Scientist: The target is the ATP-dependent Clp protease adaptor ClpS from Chloroflexota.

Its sequence: MTMEGGTSQRTTPAEVHETSSGRSDRWAVVLLDDEHHSMNYVIWALLKTIPEMSTADASLVMLEAHNTGKGVVTLCGRDLAMSYRNALRVLQLGCEVETGW

The starting nanobody, numbered sequentially: EVQLVESGGGLVQTGGSLRLSCTASGSISSFLFMGWYRQVPGTQYELVAGILPDGRILYEDSVKGRFTISRDNAKNTLYLQMNSLKPEDTGMYYCAGFTKPEYRFSWGQGTQVTVSS

Computed backbone of the complex, before any changes:
Amino acid sequence: MTMEGGTSQRTTPAEVHETSSGRSDRWAVVLLDDEHHSMNYVIWALLKTIPEMSTADASLVMLEAHNTGKGVVTLCGRDLAMSYRNALRVLQLGCEVETGW
Amino acid sequence: EVQLVESGGGLVQTGGSLRLSCTASGSISSFLFMGWYRQVPGTQYELVAGILPDGRILYEDSVKGRFTISRDNAKNTLYLQMNSLKPEDTGMYYCAGFTKPEYRFSWGQGTQVTVSS
């Protein structure tokens, strides 16, 4: 998803608690800070990999990673999170998955 | 409910200068990010410059030394001074901000910059 026609909003980690689904929809794909790639490369890689991510979303993830060391890319089920992590690693980005989100 | 309004775009010759302005209004307690993006239609948006909450400034490599981002907190206004403009700087320039208390990323409507050779 491009940023055309929309405002992007992100849920903070403190707002992600108590899931009624019971399935692993609380896995986080986490981007690590990257000193080897330009800001716009990171934004491009996120947009290429994560469906429906807007330029605003990708920008915020990149900036969070740059500012704090880690940026939360998305929350999803375990298998999908591992697939995203692997795809981002193919694009040479540091990326981990985390539970407990 | 945050509104961003850009101005200052126009047509200039290669080597010329422009100063873009972006005035923010609405329910804003602080900016977690403010910055400028640009796009040539049909291409991906490109982050040009940004200001982080701790005051660090980010520039895209191709504009370093030519563009200067700054902010006037009293006027709630973000600026982009664009010097030594090149045809490849042509595009629609958008002001963007990520703000408290809504934690929402807002965009302006854009201002056109055209650099002729």

Every structure and binding outcome here comes from computation, with nothing measured by experiment.

What does F105W, in the nanobody's CDR3, do?

Colleague: Predicted binding is essentially unchanged, so the parent sequence stays. Both rings lie against the target's Ala56 and Leu60. Tryptophan adds a hydrogen bond to the target's Asp57 but loses the backbone-to-backbone bond with its Ser8, and the two changes may cancel.

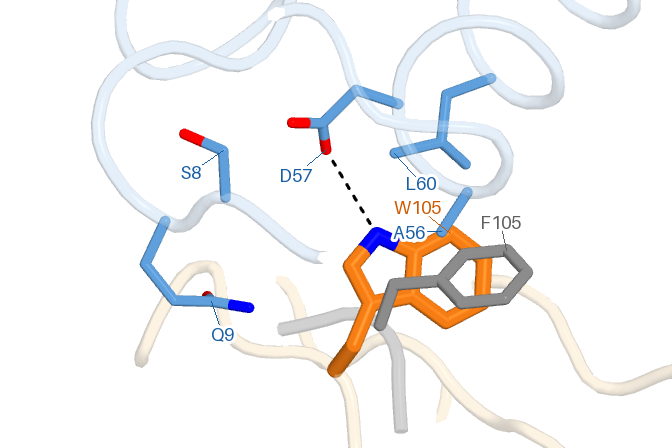
F105W near target Ser8, Gln9, Ala56, Asp57 and Leu60, with the old side chain gray, the new one orange and the target blue. Each close-up shows one of several predicted models, with close polar atoms joined by dashes; the discussion ignores those that don't recur across predictions.

Scientist: How about P53G, in CDR2?

Colleague: It ranks about the same and is not kept. Neither proline nor glycine has a lasting contact with the target. The binder's Phe105 picks up packing against target Ser59, without evident benefit.

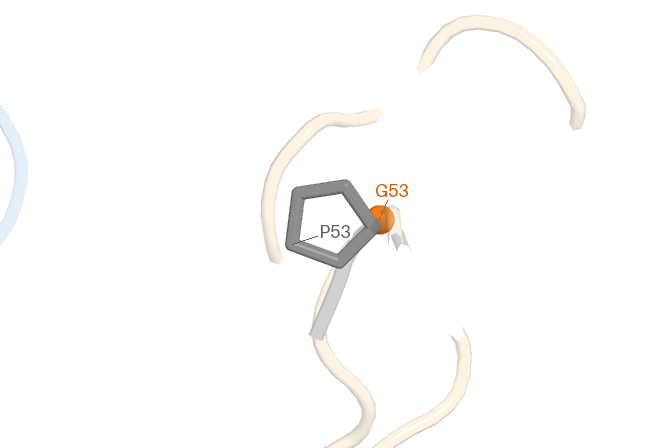
P53G, with the old binder laid onto the new pose and no target residue close enough to draw.

Scientist: And R56K+F98Y, in CDR2 and CDR3 respectively?

Colleague: The pair is predicted to improve binding and becomes the parent sequence. Arg56 hydrogen-bonds to target Asn67, whereas Lys56 only grazes target His66. Tyr98 keeps phenylalanine's packing on target Leu60, and the binder's framework Leu47 gains a hydrophobic contact with target Ile43. Since the mutations arrive together, neither can take the credit alone.

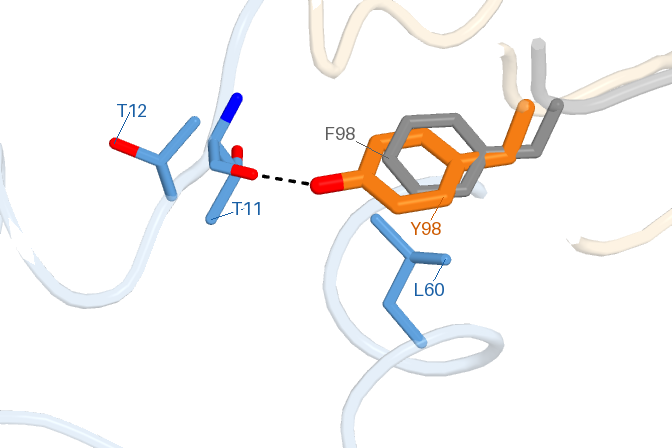
F98Y beside target Thr11, Thr12 and Leu60.

Scientist: What happens with D54S, in CDR2?

Colleague: This candidate is predicted to bind more tightly, so Ser54 joins Lys56 and Tyr98 in the parent sequence. Neither aspartate nor serine touches the target steadily, and the binder's framework Trp107 even loses its packing on target Thr55. The contacts don't explain the gain, though removing a negative charge might suit the loop or this acidic target.

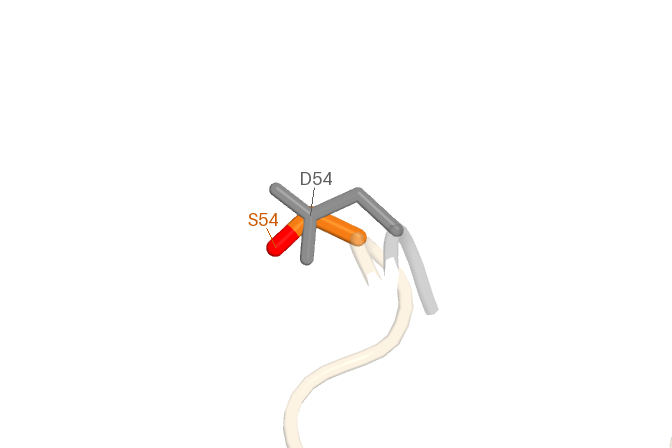
D54S, with no target residue near enough to show.

Scientist: What about R104K, in CDR3?

Colleague: Predicted binding stays level, and Arg104 remains. Arginine brushes the target's Thr7, Ser8 and Gln9, while lysine keeps the charge and brushes only Ser8. The binder's Trp107 trades target Gly6 for Thr55. Such a light contact seems to tolerate either basic side chain.

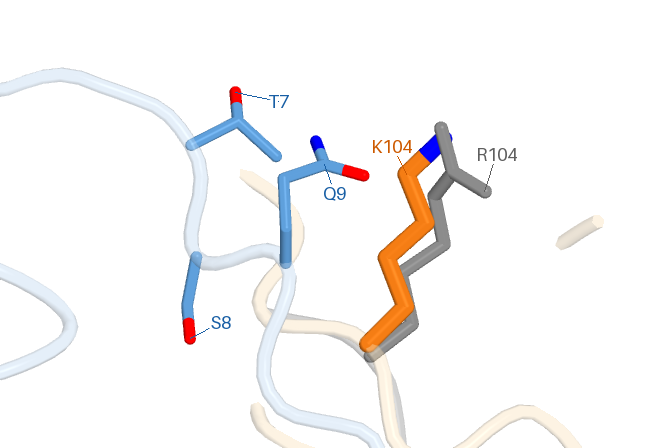
R104K alongside target Thr7, Ser8 and Gln9.

Scientist: How does E102T+R104H fare in the same loop?

Colleague: It ranks worse and is dropped. Position 102 has no steady contact either way, and His104 gives up arginine's light touch on the target. The binder's Trp107 regains target Thr55, but its framework Tyr45 leaves target Gly5, and Phe105 loses both packing and the backbone bond with target Ser8. That looser hold on the target's N-terminal segment may be the cost, although I can't assign it to one mutation.

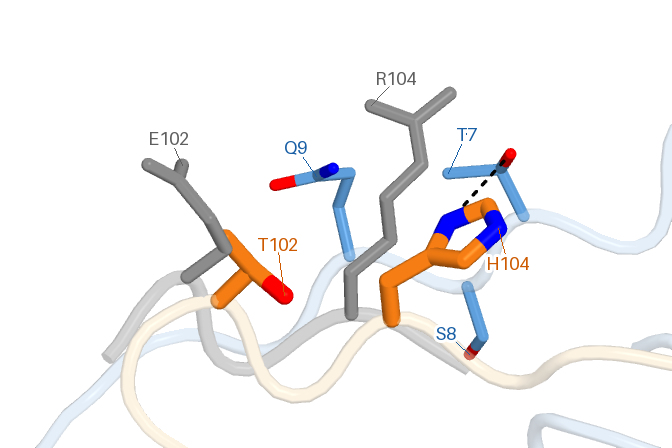
E102T+R104H with target Thr7, Ser8 and Gln9.

Scientist: What if position 105 takes an aliphatic side chain, with F105I?

Colleague: The candidate is far less likely to bind, by the model, which finds no reliable pose for it. Phe105, which stays, packs against the target's Ser8, Ala56 and Leu60 while its backbone bonds to Ser8. It thus links a strand and a helix of the target, and shorter, beta-branched isoleucine probably cannot bridge them as the flat ring does.

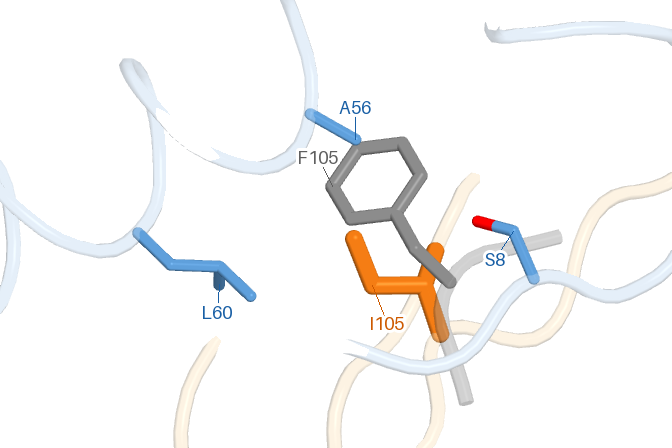
F105I with target Ser8, Ala56 and Leu60.

Scientist: And Y103R, also in CDR3?

Colleague: That mutation is predicted to impair binding, so it is left out. Tyr103 skims the target's Ser8, Gln9 and Arg10, while arginine makes no lasting contact. Again the binder's Tyr45 loses target Gly5, and Phe105 loses its packing and backbone bond with Ser8. The change may unsettle how the loop meets that strand.

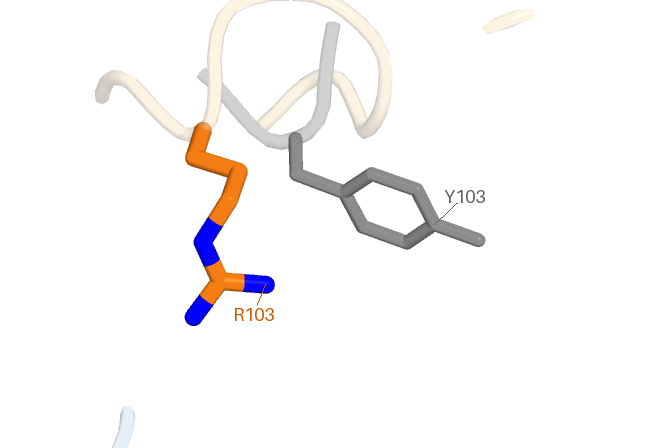
Y103R, with no target residue within drawing distance.

Scientist: What does a smaller ring do there, as in Y103H?

Colleague: Predicted binding is reduced, and the parent sequence keeps Tyr103. Histidine does not retain tyrosine's glancing contacts. The binder's Tyr45 and Trp107 both come off target Gly5, and Trp107 loses its hydrogen bond to the backbone of target Gly6. As with arginine, the cost appears to come through other residues that hold the target's N-terminal segment.

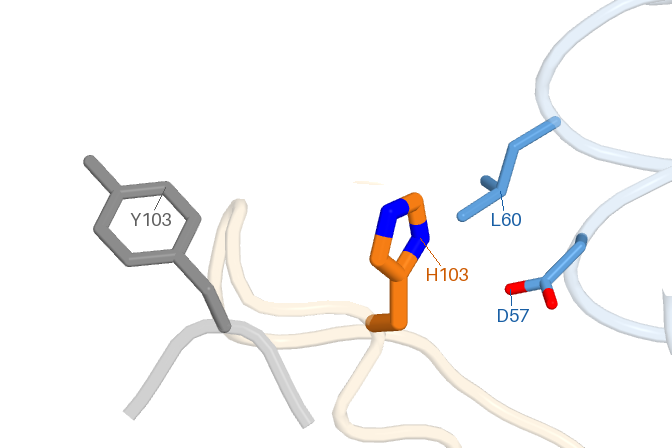
Y103H, with the old binder laid onto the new pose, near target Asp57 and Leu60.

Scientist: How does Y98K, earlier in CDR3, turn out?

Colleague: It is predicted to bind much more weakly and is discarded. Lysine still packs on target Leu60, and the binder's Tyr37 gains packing on target Ser59. However, Tyr45 loses target Gly5, and Phe105 loses its hold on Ser8. A flexible, charged chain is probably a poor substitute for a broad ring against leucine, even when it reaches the same partner.

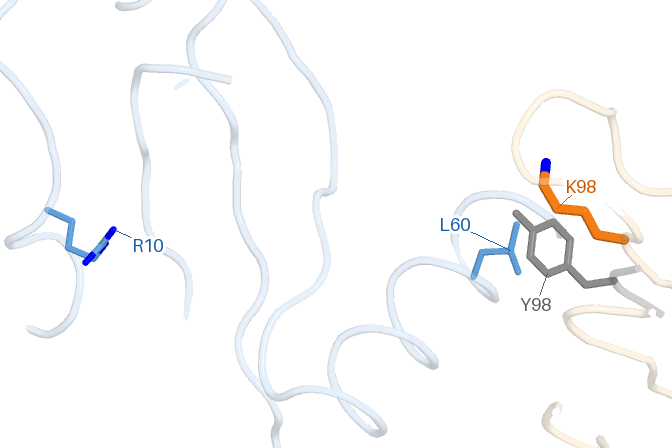
Y98K beside target Arg10 and Leu60.

Scientist: Over in CDR2, what comes of L58N?

Colleague: Predicted binding is sharply reduced, with no dependable pose, so Leu58 stays. Leucine rests against target Met39, pairing two hydrophobic side chains. Asparagine is similar in size but polar, which suggests that this spot needs a nonpolar surface.

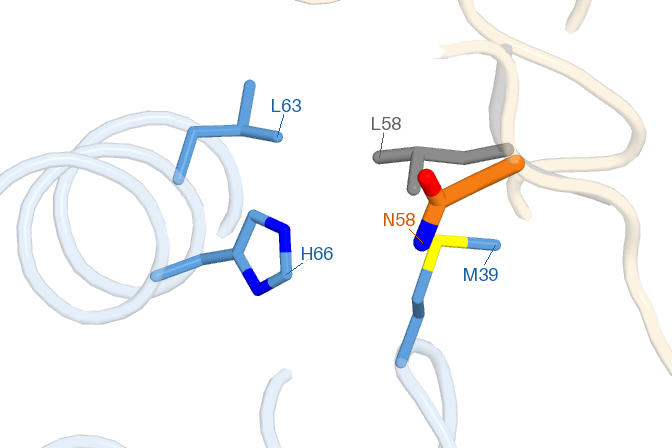
L58N, laid onto the earlier design's pose, with target Met39, Leu63 and His66.

Scientist: And Y98M, a hydrophobic replacement in CDR3?

Colleague: It ranks far worse and is not carried forward. The model cannot place this binder confidently, so there are no new contacts to compare with tyrosine's packing on target Leu60. Hydrophobicity alone seems insufficient, and the rigid, flat shape shared by phenylalanine and tyrosine may be what counts.

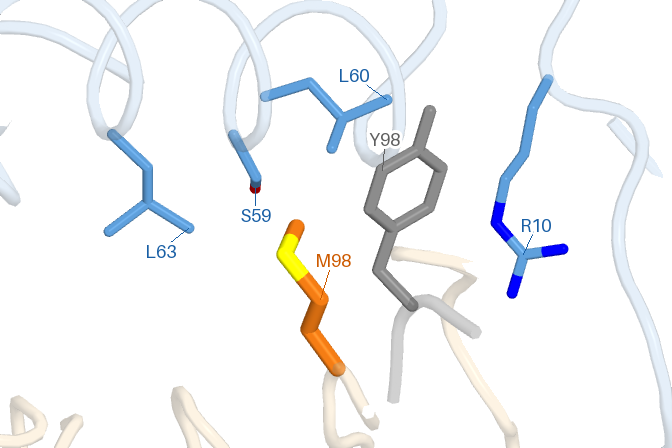
Y98M among target Arg10, Ser59, Leu60 and Leu63.

Scientist: What about Y98D?

Colleague: Aspartate is predicted to impair binding severely, again without a trustworthy pose, and Tyr98 is retained. The mutation removes the ring and would put a short, charged group by target Leu60. Together with lysine and methionine, it points to a need for an aromatic side chain here.

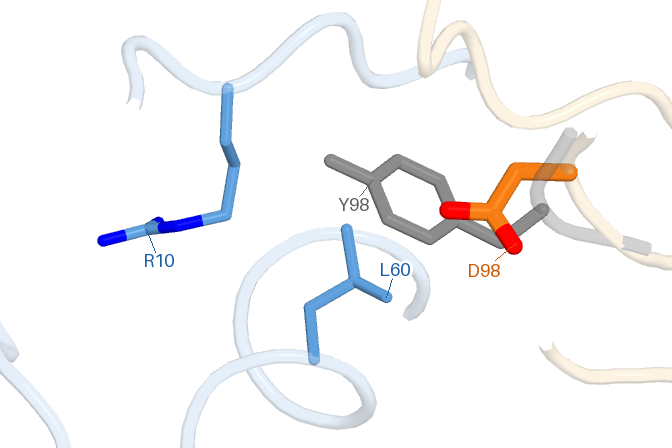
Y98D, laid onto the earlier design's pose, with target Arg10 and Leu60.

Scientist: How does K56L, in CDR2, compare?

Colleague: This candidate is less likely to bind, by the model, and is set aside. In the current parent sequence, Lys56 hydrogen-bonds to target His66. Leucine cannot make that bond and only brushes the histidine. Since the original arginine also forms a hydrogen bond, to target Asn67, a long donor side chain seems to suit this end of the helix.

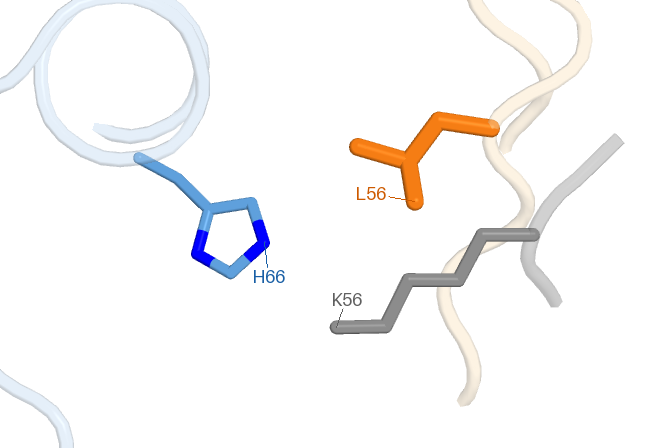
K56L next to target His66.

Scientist: What happens when the CDR3 mutations Y103R+F105W are combined?

Colleague: Together they rank worse, and neither is kept. Arg103 forms a salt bridge with target Glu15, and Trp105 bonds to target Asp57 while still packing on Ala56 and Leu60. The binder's Tyr37 adds packing on target Ser59, and Tyr45 bonds to the backbone of target Thr2. But position 105 lets go of Ser8, Tyr45 and Trp107 leave Gly5, and Trp107 loses its bond to Gly6. The new contacts apparently cannot make up for those losses.

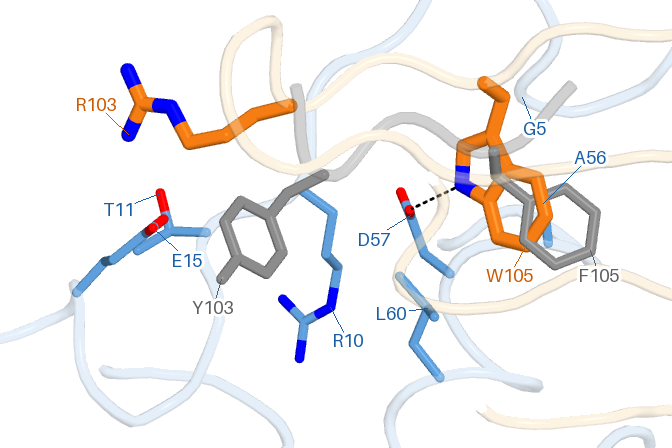
Y103R+F105W with target Gly5, Arg10, Thr11, Glu15, Ala56, Asp57 and Leu60.

Scientist: And P53S, back in CDR2?

Colleague: Predicted binding is improved, and Ser53 enters the parent sequence. Like proline, serine has no steady target contact, but the binder's framework Glu60 gains a hydrogen bond to target Asn40. The effect is presumably indirect. Glycine makes no difference in the starting design, so simply removing proline may not be the explanation.

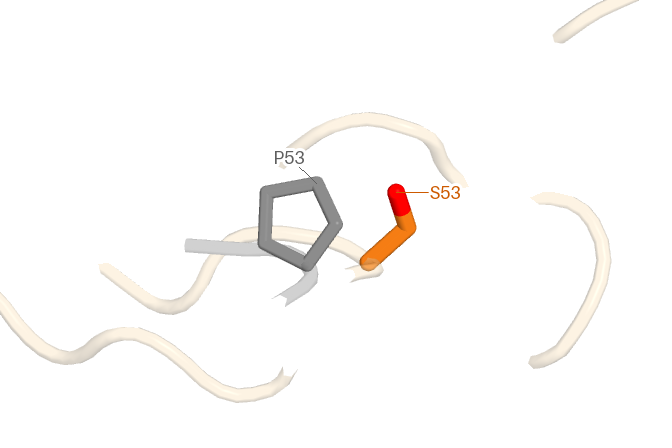
P53S, with no target residue close enough to appear.

Scientist: With Ser53 in place, what does R104K do in CDR3?

Colleague: Predicted binding is about the same, so arginine stays. Arg104 only grazes target Ser8, whereas lysine packs on target Gln9, and the binder's Tyr94 and Trp107 gain target Met3. In exchange, the binder loses two hydrogen bonds, from Glu60 to target Asn40 and from the Glu102 backbone to Gln9. It looks like an even trade.

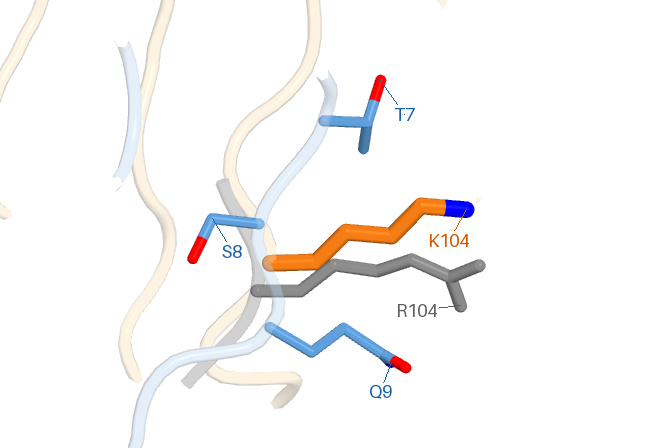
R104K near target Thr7, Ser8 and Gln9.

Scientist: How about T99N+Y103G, both in CDR3?

Colleague: The pair ranks level with the parent sequence and is not adopted. Position 99 has no lasting contact before or after. Tyr103 lightly touches the target's Gln9, Arg10, Thr12 and Glu15, and glycine keeps only the first two. The binder's Glu102 loses its backbone bond to Gln9. So the ring at 103 is dispensable in this combination. Unlike the arginine and histidine candidates, this one preserves the contacts with target Gly5, Gly6 and Ser8, which may be why it holds up.

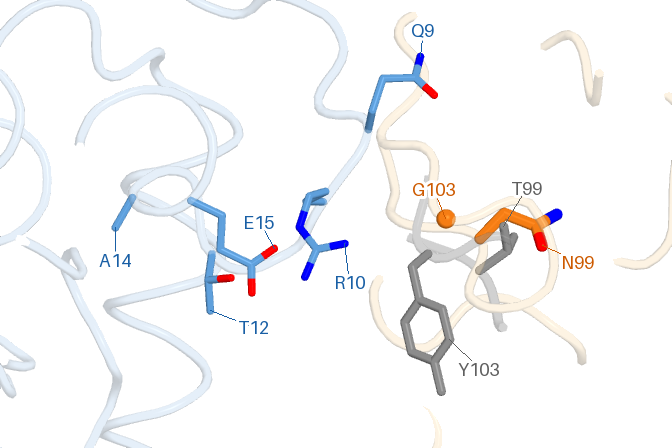
T99N+Y103G with target Gln9, Arg10, Thr12, Ala14 and Glu15.

Scientist: And F105W alone, in CDR3 of this parent sequence?

Colleague: Here it is predicted to bind far more weakly, so Phe105 remains. Tryptophan still covers target Ala56 and Leu60, but it loses the packing and backbone bond with Ser8, with no bond to Asp57 in return. The binder's Leu58 gains target Leu63, while Tyr45 leaves target Glu4 and Gly5, and Lys56 stops packing on target His66. The larger ring may shift the whole interface. A mutation that is neutral in the starting design can evidently be costly once other positions change.

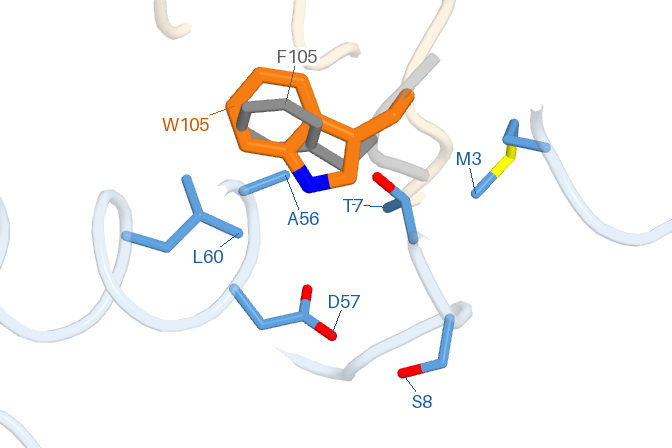
F105W with target Met3, Thr7, Ser8, Ala56, Asp57 and Leu60.

Scientist: Which design comes out best overall?

Colleague: The one carrying P53S+D54S+R56K+F98Y. It ranks far better than the start, and its interface is predicted with confidence.

Its sequence: EVQLVESGGGLVQTGGSLRLSCTASGSISSFLFMGWYRQVPGTQYELVAGILSSGKILYEDSVKGRFTISRDNAKNTLYLQMNSLKPEDTGMYYCAGYTKPEYRFSWGQGTQVTVSS

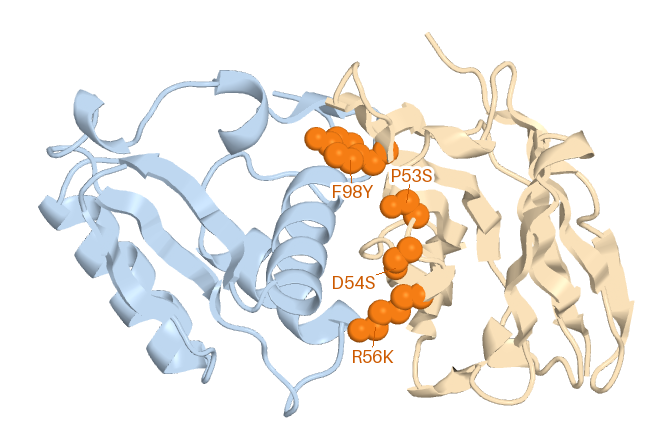
The final complex, with the target pale blue, the binder pale orange and the side chains that differ from the start as orange spheres.

Scientist: So what does this target want from a binder?

Colleague: The predictions favor aromatic and aliphatic side chains against its helices. That means tyrosine or phenylalanine at binder position 98 on target Leu60, phenylalanine at 105 across target Ser8, Ala56 and Leu60, and leucine at 58 on target Met39 and His66. A long hydrogen-bond donor such as lysine suits position 56, by His66. Serines are favored at 53 and 54, although they make no steady contact, and 104 accepts arginine or lysine.

Residues never varied here also carry the modelled interface. The binder's Phe33 meets target Leu63, Tyr37 meets Thr55 and Ser59, Gln44 meets Trp44 and Leu47, and the binder's own Leu47 meets Met39 and Ile43. Its Glu46 and Glu60 engage target Asn40, while Tyr45 and Trp107 hold the target's N-terminal loop.

The predictions argue against nonaromatic residues at 98, isoleucine or tryptophan at 105, asparagine at 58, leucine at 56, and arginine or histidine at 103. More broadly, they favor preserving the hold on target Gly5 through Ser8 over trading it for a new salt bridge or hydrogen bond elsewhere.